A phenylalanine, carried on a helix with two leucines nearby, was the largest nonpolar side chain in the site examined on a cyanobacterial HEAT repeat domain-containing protein. The rest of the site was mostly helical and largely polar, with a histidine and an aspartate in a loop. The binder was a 91-residue minibinder.

Target sequence: MSDYQSSFQSITDLIQGTAQSLKSKFDSFTFKLLVNGLKHEDYEAVVTSIEQLAKEKNPMAIPPLFFVYKAHPIVKAREKAWKAIEIIGDKAEVEKLTEGKETEDAVKALIQHYGNFKRN

Starting binder sequence: MEEKEIKEITKKFAIELLKEVDPDFTDELDLKLVEKSKNFRVYLAKYKGIPIAFVLKYRLKNGKIEPVFPLGFPPDDEEKLKSILKILKEN

A model of the two together, with the target as the first chain:
Amino acid sequence: MSDYQSSFQSITDLIQGTAQSLKSKFDSFTFKLLVNGLKHEDYEAVVTSIEQLAKEKNPMAIPPLFFVYKAHPIVKAREKAWKAIEIIGDKAEVEKLTEGKETEDAVKALIQHYGNFKRN
Amino acid sequence: MEEKEIKEITKKFAIELLKEVDPDFTDELDLKLVEKSKNFRVYLAKYKGIPIAFVLKYRLKNGKIEPVFPLGFPPDDEEKLKSILKILKEN
């Protein structure tokens, strides 16, 4: 298992542990299936998942897509992940939340903002 | 009998993928071929009432099937499946 895949799995575990607010088991399973596809180093595989997540427009995909943007070994896959973030959410908001942070800390901030931890 | 071998390889990856995303995986998978080309196959299965497509992209090396990647996704509508096939054919 590559360093990318190991690091991605740590992020996936964090996201899945906080996804308890998903409205149905089907939505949760579908989301996990697509996010799991982001672990692929192969360009065609990861881009397939990226583009499907963009079409789903689920803001909970922003944290794992940001990790792909920062850490995927293939430049074009990183570019595709950023474009997916622009489709799903507000790129200025993502830039603000992640500015000056290391990748792991940036992903945690995004999880708090876009995940199920949002509170009054 | 390459088709049987491709299906067996795809089934093995599908089981591994489902175990990774669902720790309670216990179901048997019945894969049905729904799309093919010279370098990929798409199989459909139902898992806990959910239709999931499993894609195996592969190449032949010295007469042996060499997987390039497996992918699973929930093609619960035709537009989603078309989008994925377009990506596979363009790359």
């Amino acid at each position: 298992m590559s360093d990318y895949q190991s690091s991605f799995q740590s992020i996936t575990d964090l996201i899945q542990g906080t996804a308890q607010s998903l409205k149905s088991k089907f939505d949760s399973f579908t989301f996990k299936l697509l996010v799991n596809g982001l672990k692929h180093e192969d360009y065609e595989a990861v881009v397939t998942s990226i583009e499907q997540l963009a079409k789903e427009k689920n803001p909970m995909a922003i944290p794992p897509l940001f990790f792909v943007y920062k850490a995927h070994p293939i430049v074009k896959a990183r570019e595709k992940a950023w474009k997916a973030i622009e489709i799903i959410g507000d790129k200025a908001e993502v830039e603000k939340l992640t500015e000056g942070k290391e990748t792991e800390d940036a992903v945690k901030a995004l999880i708090q903002h876009y995940g199920n931890f949002k509170r009054n | 009998m390459e088709e049987k071998e491709i299906k067996e390889i795809t089934k093995k990856f599908a089981i591994e993928l489902l175990k990774e995303v669902d720790p309670d995986f216990t179901d048997e998978l019945d894969l049905k071929l729904v799309e093919k080309s010279k370098n990929f196959r798409v199989y459909l299965a139902k898992y806990k009432g959910i239709p999931i497509a499993f894609v195996l992209k592969y190449r032949l090396k010295n007469g042996k099937i060499e997987p390039v990647f497996p992918l699973g996704f929930p093609p619960d509508d035709e537009e989603k499946l078309k989008s994925i096939l377009k990506i596979l054919k363009e790359n």

All structures, and whether each change helped or hurt binding, came from computation and were not checked by experiment. Changed residues below belong to the binder, and their contact partners belong to the target. The starting binder, which served as the initial working design, could not be placed reliably on the target, so its residues had no assignable contacts.

The first design combined the loop changes N62D+D76T with K80F+I84V in helix 2. It was predicted to impair binding and was set aside. Its placement was also uncertain, leaving no contacts to explain the result.

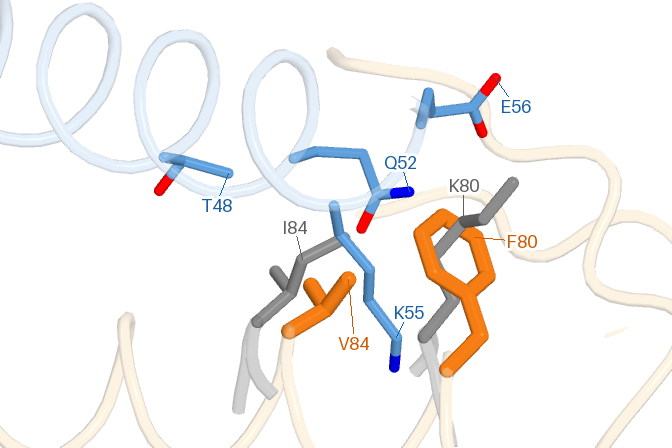
K80F+I84V near target T48, Q52, K55 and E56, with old side chains gray, new ones orange and target residues blue. The close-ups each come from a single predicted structure, whose polar contacts are dashed; the description keeps to bonds found in a majority of the models.

L17F+G72H+F73Y+D76E put aromatic rings into helix 1 and strand 4, added a hydroxyl to another ring and lengthened a loop acid. The set was predicted to impair binding. No dependable interface emerged, and it was dropped.

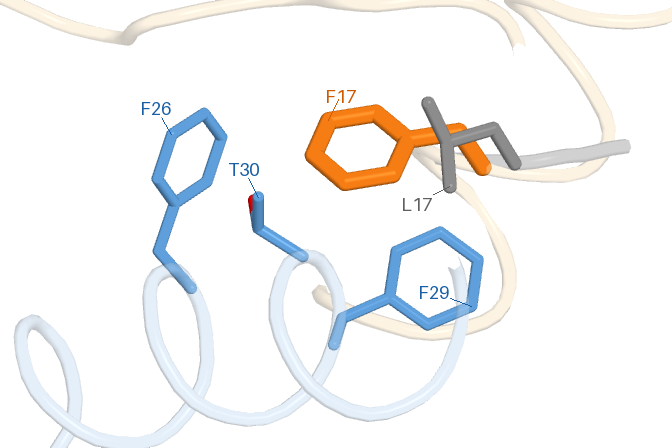
L17F with target F26, F29 and T30, the old binder overlaid on the new pose.

F73E+P74A+I84L replaced a ring with an acid and a proline with alanine in strand 4, and shifted a side-chain branch in helix 2. Predicted binding was impaired, the position on the target stayed unresolved, and the changes were discarded.

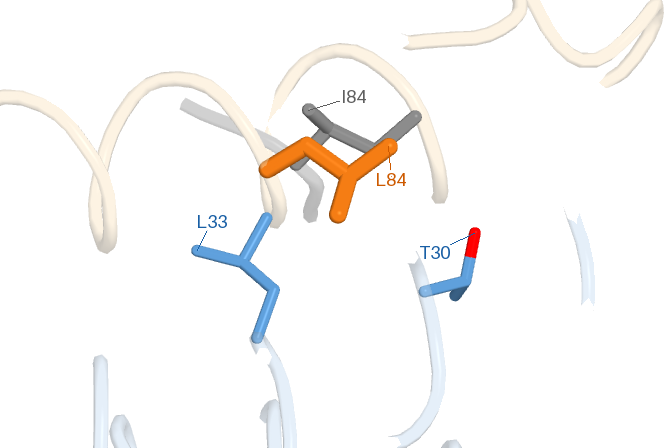
I84L with target T30 and L33, the old binder overlaid on the new pose.

L44D+K80F introduced a charge in strand 2 and removed one from helix 2. This pair was predicted to impair binding and was not kept. Neither residue had an identifiable partner.

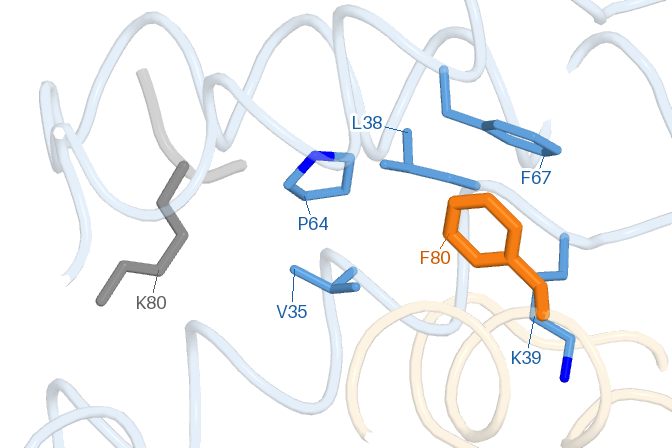
K80F with target V35, L38, K39, P64 and F67, the old binder overlaid on the new pose.

F73Y+P74Q+E79N made strand 4 more polar and neutralized an acid in helix 2. The calculation indicated impaired binding, without a trustworthy pose to show why, so the starting binder was retained.

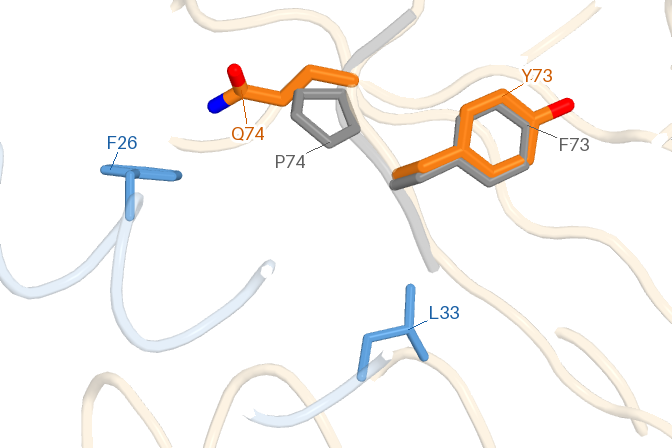
F73Y+P74Q with target F26 and L33, the old binder overlaid on the new pose.

D76A+I87M removed the loop acid and placed flexible methionine in helix 2. These changes were also predicted to impair binding, gave no settled interface and were dropped.

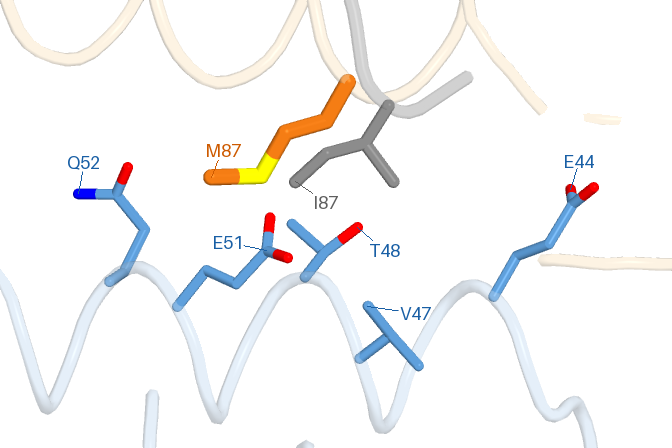
I87M beside target E44, V47, T48, E51 and Q52.

L17R+I52V+I84V added a positive charge to helix 1 and shortened isoleucines in strand 3 and helix 2. Impaired binding was predicted, with placement still ambiguous, and none was kept.

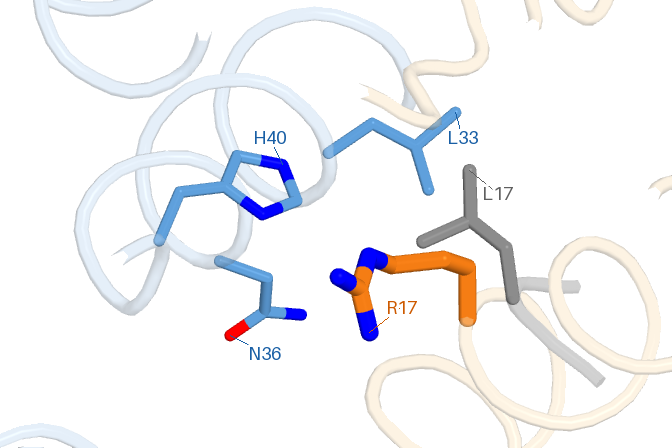
L17R beside target L33, N36 and H40.

I52W+F69N+N91R added a bulky ring to strand 3, removed one from strand 4 and put arginine at the C terminus. The design was predicted to impair binding and was rejected, again without interpretable contacts.

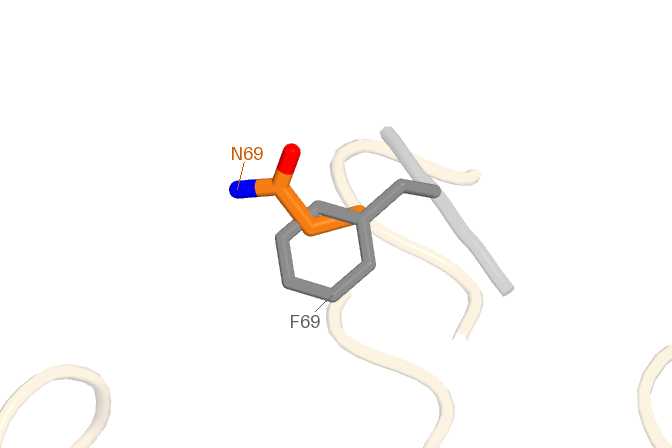
F69N, the old binder overlaid on the new pose, with no target residue close enough to draw.

F73Y+N91D paired the strand 4 tyrosine with an acidic terminal residue. It was predicted to impair binding and was dropped. As in the preceding comparisons, both poses were doubtful, so little could be learned about individual side chains.

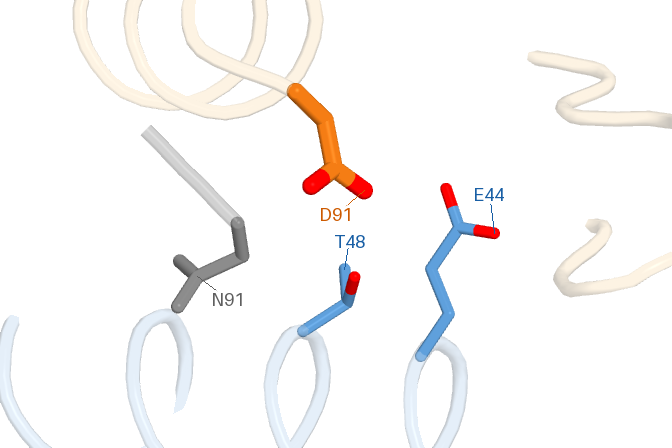
N91D with target E44 and T48, the old binder overlaid on the new pose.

P70G+K80R+S83D replaced a strand 4 proline with glycine and altered two polar positions in helix 2, none of which had an established partner. The combination was predicted to improve binding and became the working design. A defined interface appeared: G70 made a backbone hydrogen bond to target H40, R80 formed a hydrogen bond to Q52 and a salt bridge with E56, and D83 paired with K55. Glycine may have freed the strand to approach the histidine, while the arginine and aspartate complemented adjacent opposite charges on the target. Their separate contributions were not resolved.

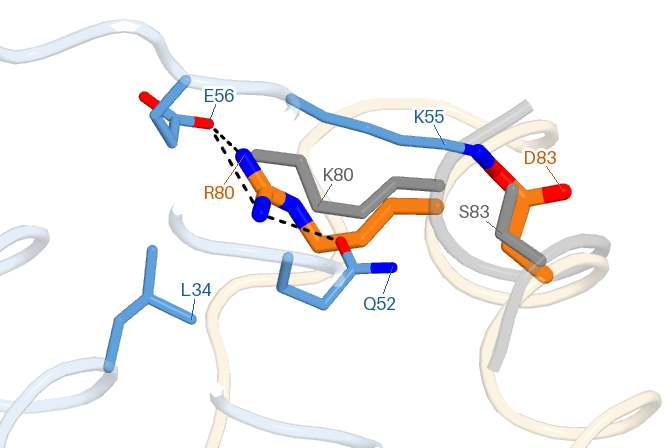
K80R+S83D beside target L34, Q52, K55 and E56.

L17T+L60K+V68I+P75L followed. In helix 1, L17 had rested against target L33 and N36, and V68 in strand 4 had grazed D42; L60 in strand 3 and P75 in a loop had no lasting partners. The set was predicted to improve binding greatly and was carried forward. T17 only brushed L33 and N36, I68 still grazed D42, and K60 and L75 made no stable contact. Elsewhere, binder V21 gained contact with N36 and F73 with Q52, I50 exchanged F26 for T30, and F69 left H40. The smaller threonine may have let helix 1 settle differently, but the changed residues' own contacts did not explain so large a gain.

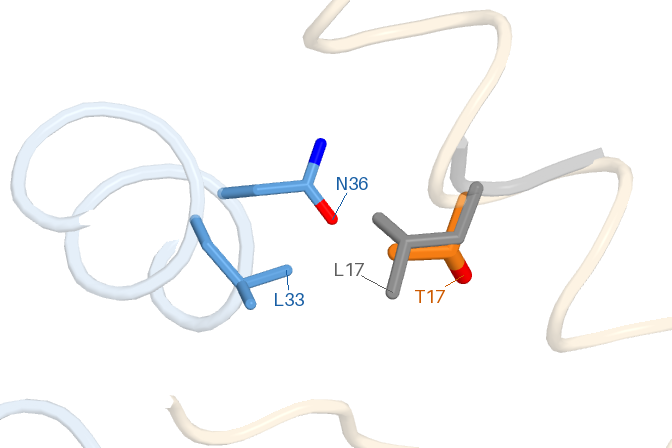
L17T beside target L33 and N36.

E66K+G70P+K82E reversed two charges that had no regular target partners, in strand 4 and helix 2, and restored proline where glycine had bonded to target H40. Binding was predicted to be severely impaired, and the design was discarded. The pose became indeterminate. Proline restricts the backbone and lacks an amide hydrogen, a plausible cause given that no design containing P70 had been placed reliably, although the charge reversals could have contributed.

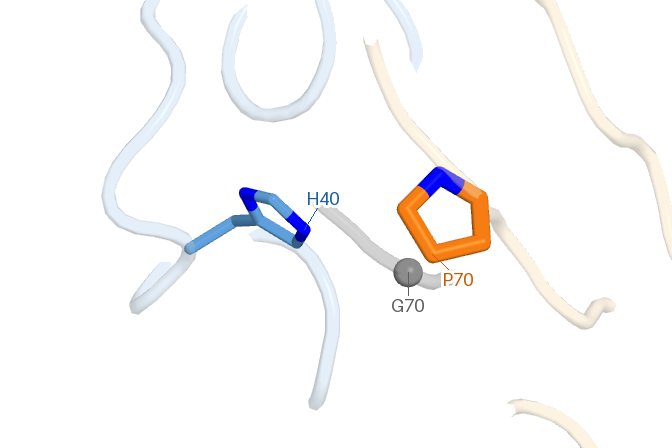
G70P beside target H40.

E20T+K57N+F69K+L71S altered four interface residues. E20 in helix 1 had hydrogen-bonded to target N36 and paired with K39, and K57 in strand 3 had formed a salt bridge with E44. In strand 4, F69 had covered D42, E44 and A45, while L71 lay against A45 and T48. The set was predicted to impair binding sharply and was dropped. No reliable pose remained, probably because charge pairing and nonpolar packing were removed together.

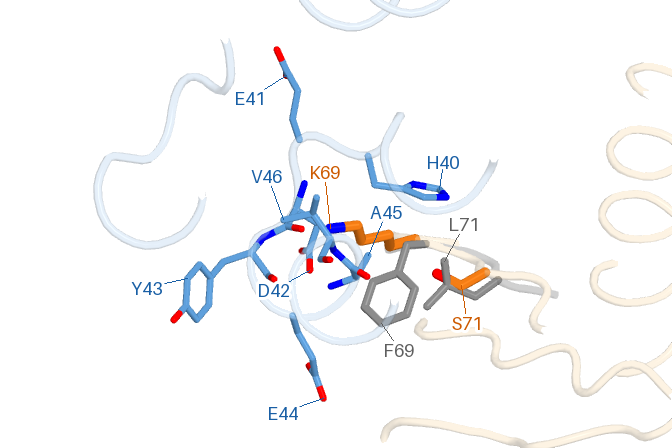
F69K+L71S overlaid on the earlier pose, with target H40, E41, D42, Y43, E44, A45 and V46.

F13D+I84V changed a helix 1 phenylalanine with no persistent target contact and a helix 2 isoleucine that had lightly touched target T48 and Q52. The pair was predicted to improve binding and became the working design. D13 had no steady partner either, but V84 sat against T48 and binder D83 gained a hydrogen bond to Q52. Binder L71 lost contact with A45, and F73 with L34 and T48. The shorter valine may have allowed helix 2 to fit more closely. However, I84V had appeared in two unfavorable designs before a pose was established, so any benefit may have depended on context or come from F13D.

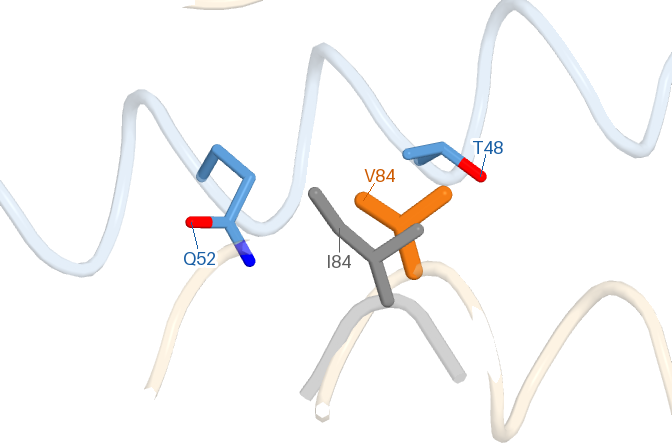
I84V beside target T48 and Q52.

In L18Y+E20Q+F69Q+P74A, the helix 1 residues being replaced had contacted target F29 (L18) and N36 and K39 (E20). In strand 4, F69 had covered D42, E44 and A45, and P74 had nestled against T30, L33 and L34. The changes were predicted to impair binding greatly and were rejected. The binder could no longer be positioned with confidence. Glutamine could not reproduce the salt bridge or the aromatic surface, and alanine offered less packing than proline, any of which might have mattered.

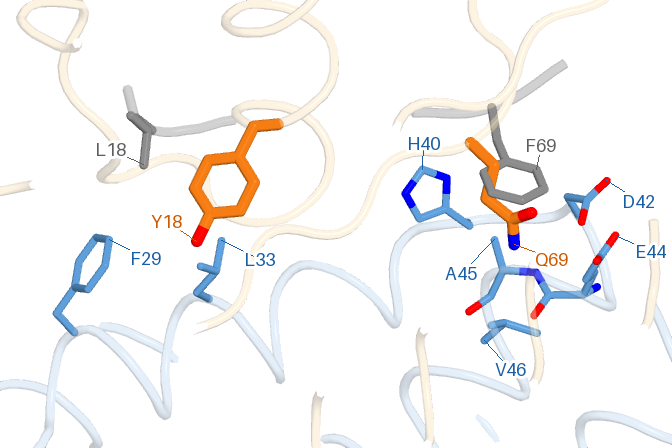
L18Y+F69Q overlaid on the earlier pose, with target F29, L33, H40, D42, E44, A45 and V46.

T17I+I52Y+L71F+D83S enlarged three side chains and removed an acid. T17 had skimmed target L33, N36 and K39, I52 in strand 3 had met F29 and L33, L71 had touched T48, and D83 had engaged Q52 and K55. A large impairment of binding was predicted, and the working design was retained. A pose survived, with Y52 still against F29 and L33 and F71 now on A45, but I17 and S83 lacked stable contacts. Binder I50 lost F29, P74 lost L33 and R80 lost L34. The extra bulk may have displaced these neighbors just as the salt bridge to K55 was removed.

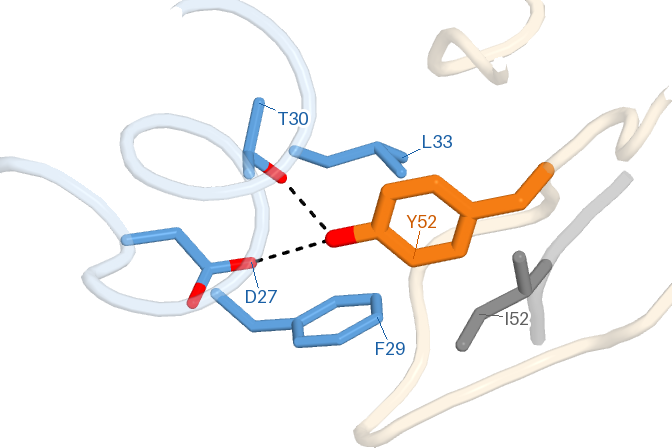
I52Y beside target D27, F29, T30 and L33.

L18W+V21I+F69R enlarged two helix 1 residues and replaced the ring over target D42, E44 and A45. L18 had contacted F29, while V21 had fitted among F29, K32, L33 and N36, with a backbone hydrogen bond to K32. The design was predicted to impair binding strongly and was dropped. Its placement was unreliable. Crowding near F29 was one possible cause; another was the loss of the ring, since even a positive charge beside two target acids did not rescue the design.

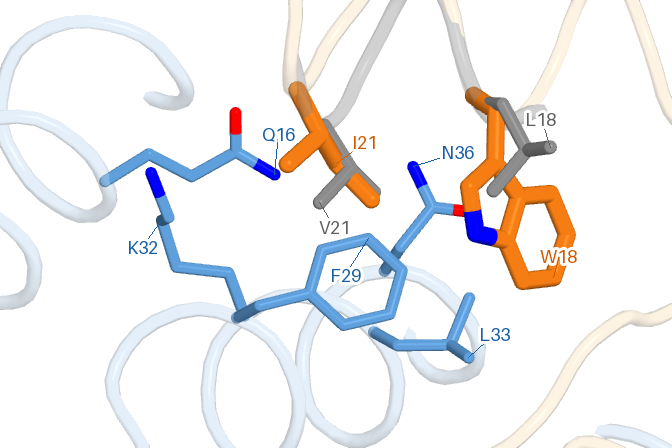
L18W+V21I overlaid on the earlier pose, with target Q16, F29, K32, L33 and N36.

E20K+Y47L+E79D reversed the charge facing target N36 and K39, replaced a strand 2 tyrosine lying against F29, and shortened a helix 2 acid that had just reached K55. Predicted binding was severely impaired, and the changes were not kept. No defined interface remained. All three replacements of E20 had removed the acid opposite K39, suggesting that this pairing mattered, though none was tested alone. Here the lost aromatic contact may also have counted.

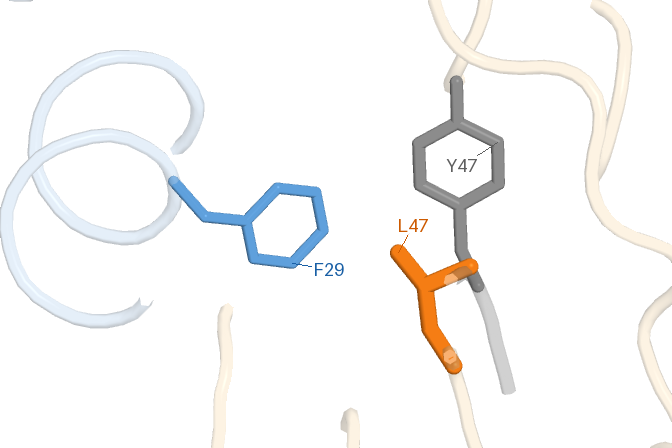
Y47L beside target F29.

T17L+R80F+D83S restored leucine where threonine had skimmed target L33, N36 and K39, and removed two charges from helix 2. R80 had lain against L34 and bonded to Q52 and E56, while D83 had engaged Q52 and K55. The combination was predicted to impair binding greatly and was discarded. The pose was no longer dependable, probably in part because phenylalanine and serine could form neither salt bridge.

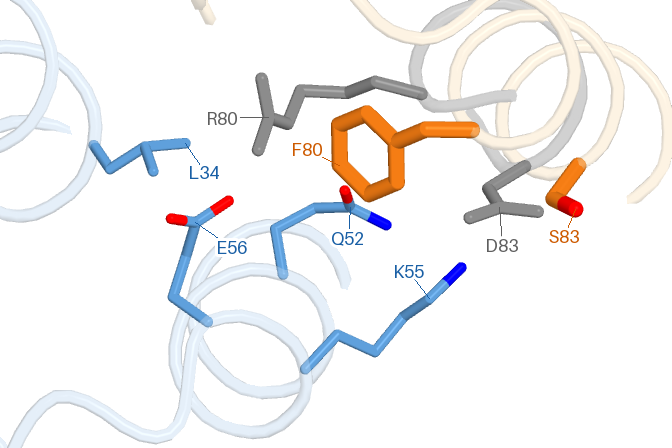
R80F+D83S overlaid on the earlier pose, with target L34, Q52, K55 and E56.

The best design overall therefore carried F13D+L17T+L60K+V68I+P70G+P75L+K80R+S83D+I84V. It was predicted to improve binding greatly over the starting binder, and its modelled interface was well defined.

Final binder sequence: MEEKEIKEITKKDAIETLKEVDPDFTDELDLKLVEKSKNFRVYLAKYKGIPIAFVLKYRKKNGKIEPIFGLGFPLDDEERLKDVLKILKEN

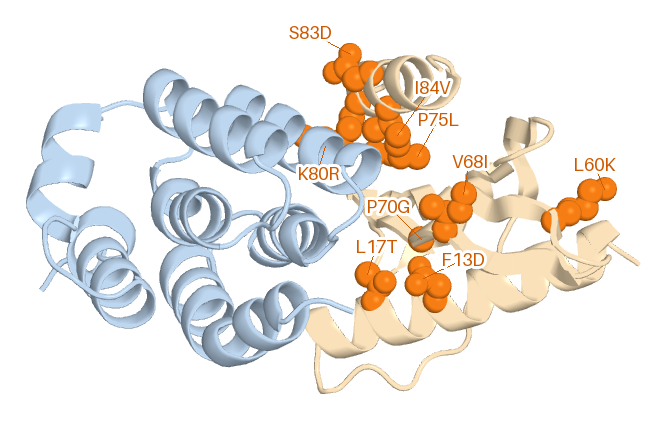
The final complex, with the target pale blue, the binder pale orange and side chains differing from the start as orange spheres.

The predictions favored nonpolar packing combined with matched charges, although every change was tested in a group and residue-level preferences remained inferences. Target F29 and its neighbors T30, L33 and L34 were covered by binder L18, V21, Y47, I50, I52 and P74, mostly modest hydrophobic side chains. Target T48 took aliphatic residues at binder positions 71, 84 and 87, and the D42, E44 and A45 surface took phenylalanine at 69. Glycine at 70 accommodated a backbone hydrogen bond to target H40.

The favored charges were an acid at binder position 20 for target K39, lysine at 57 for E44, arginine at 80 for E56 and aspartate at 83 for K55, with the last two also bonding to Q52. Binder D76 remained near the like-charged target E56, a possible liability. The predictions argued against removing the paired charges, restoring proline at 70, placing polar or charged residues at 69, or enlarging the side chains at 17, 18, 21, 52 and 71.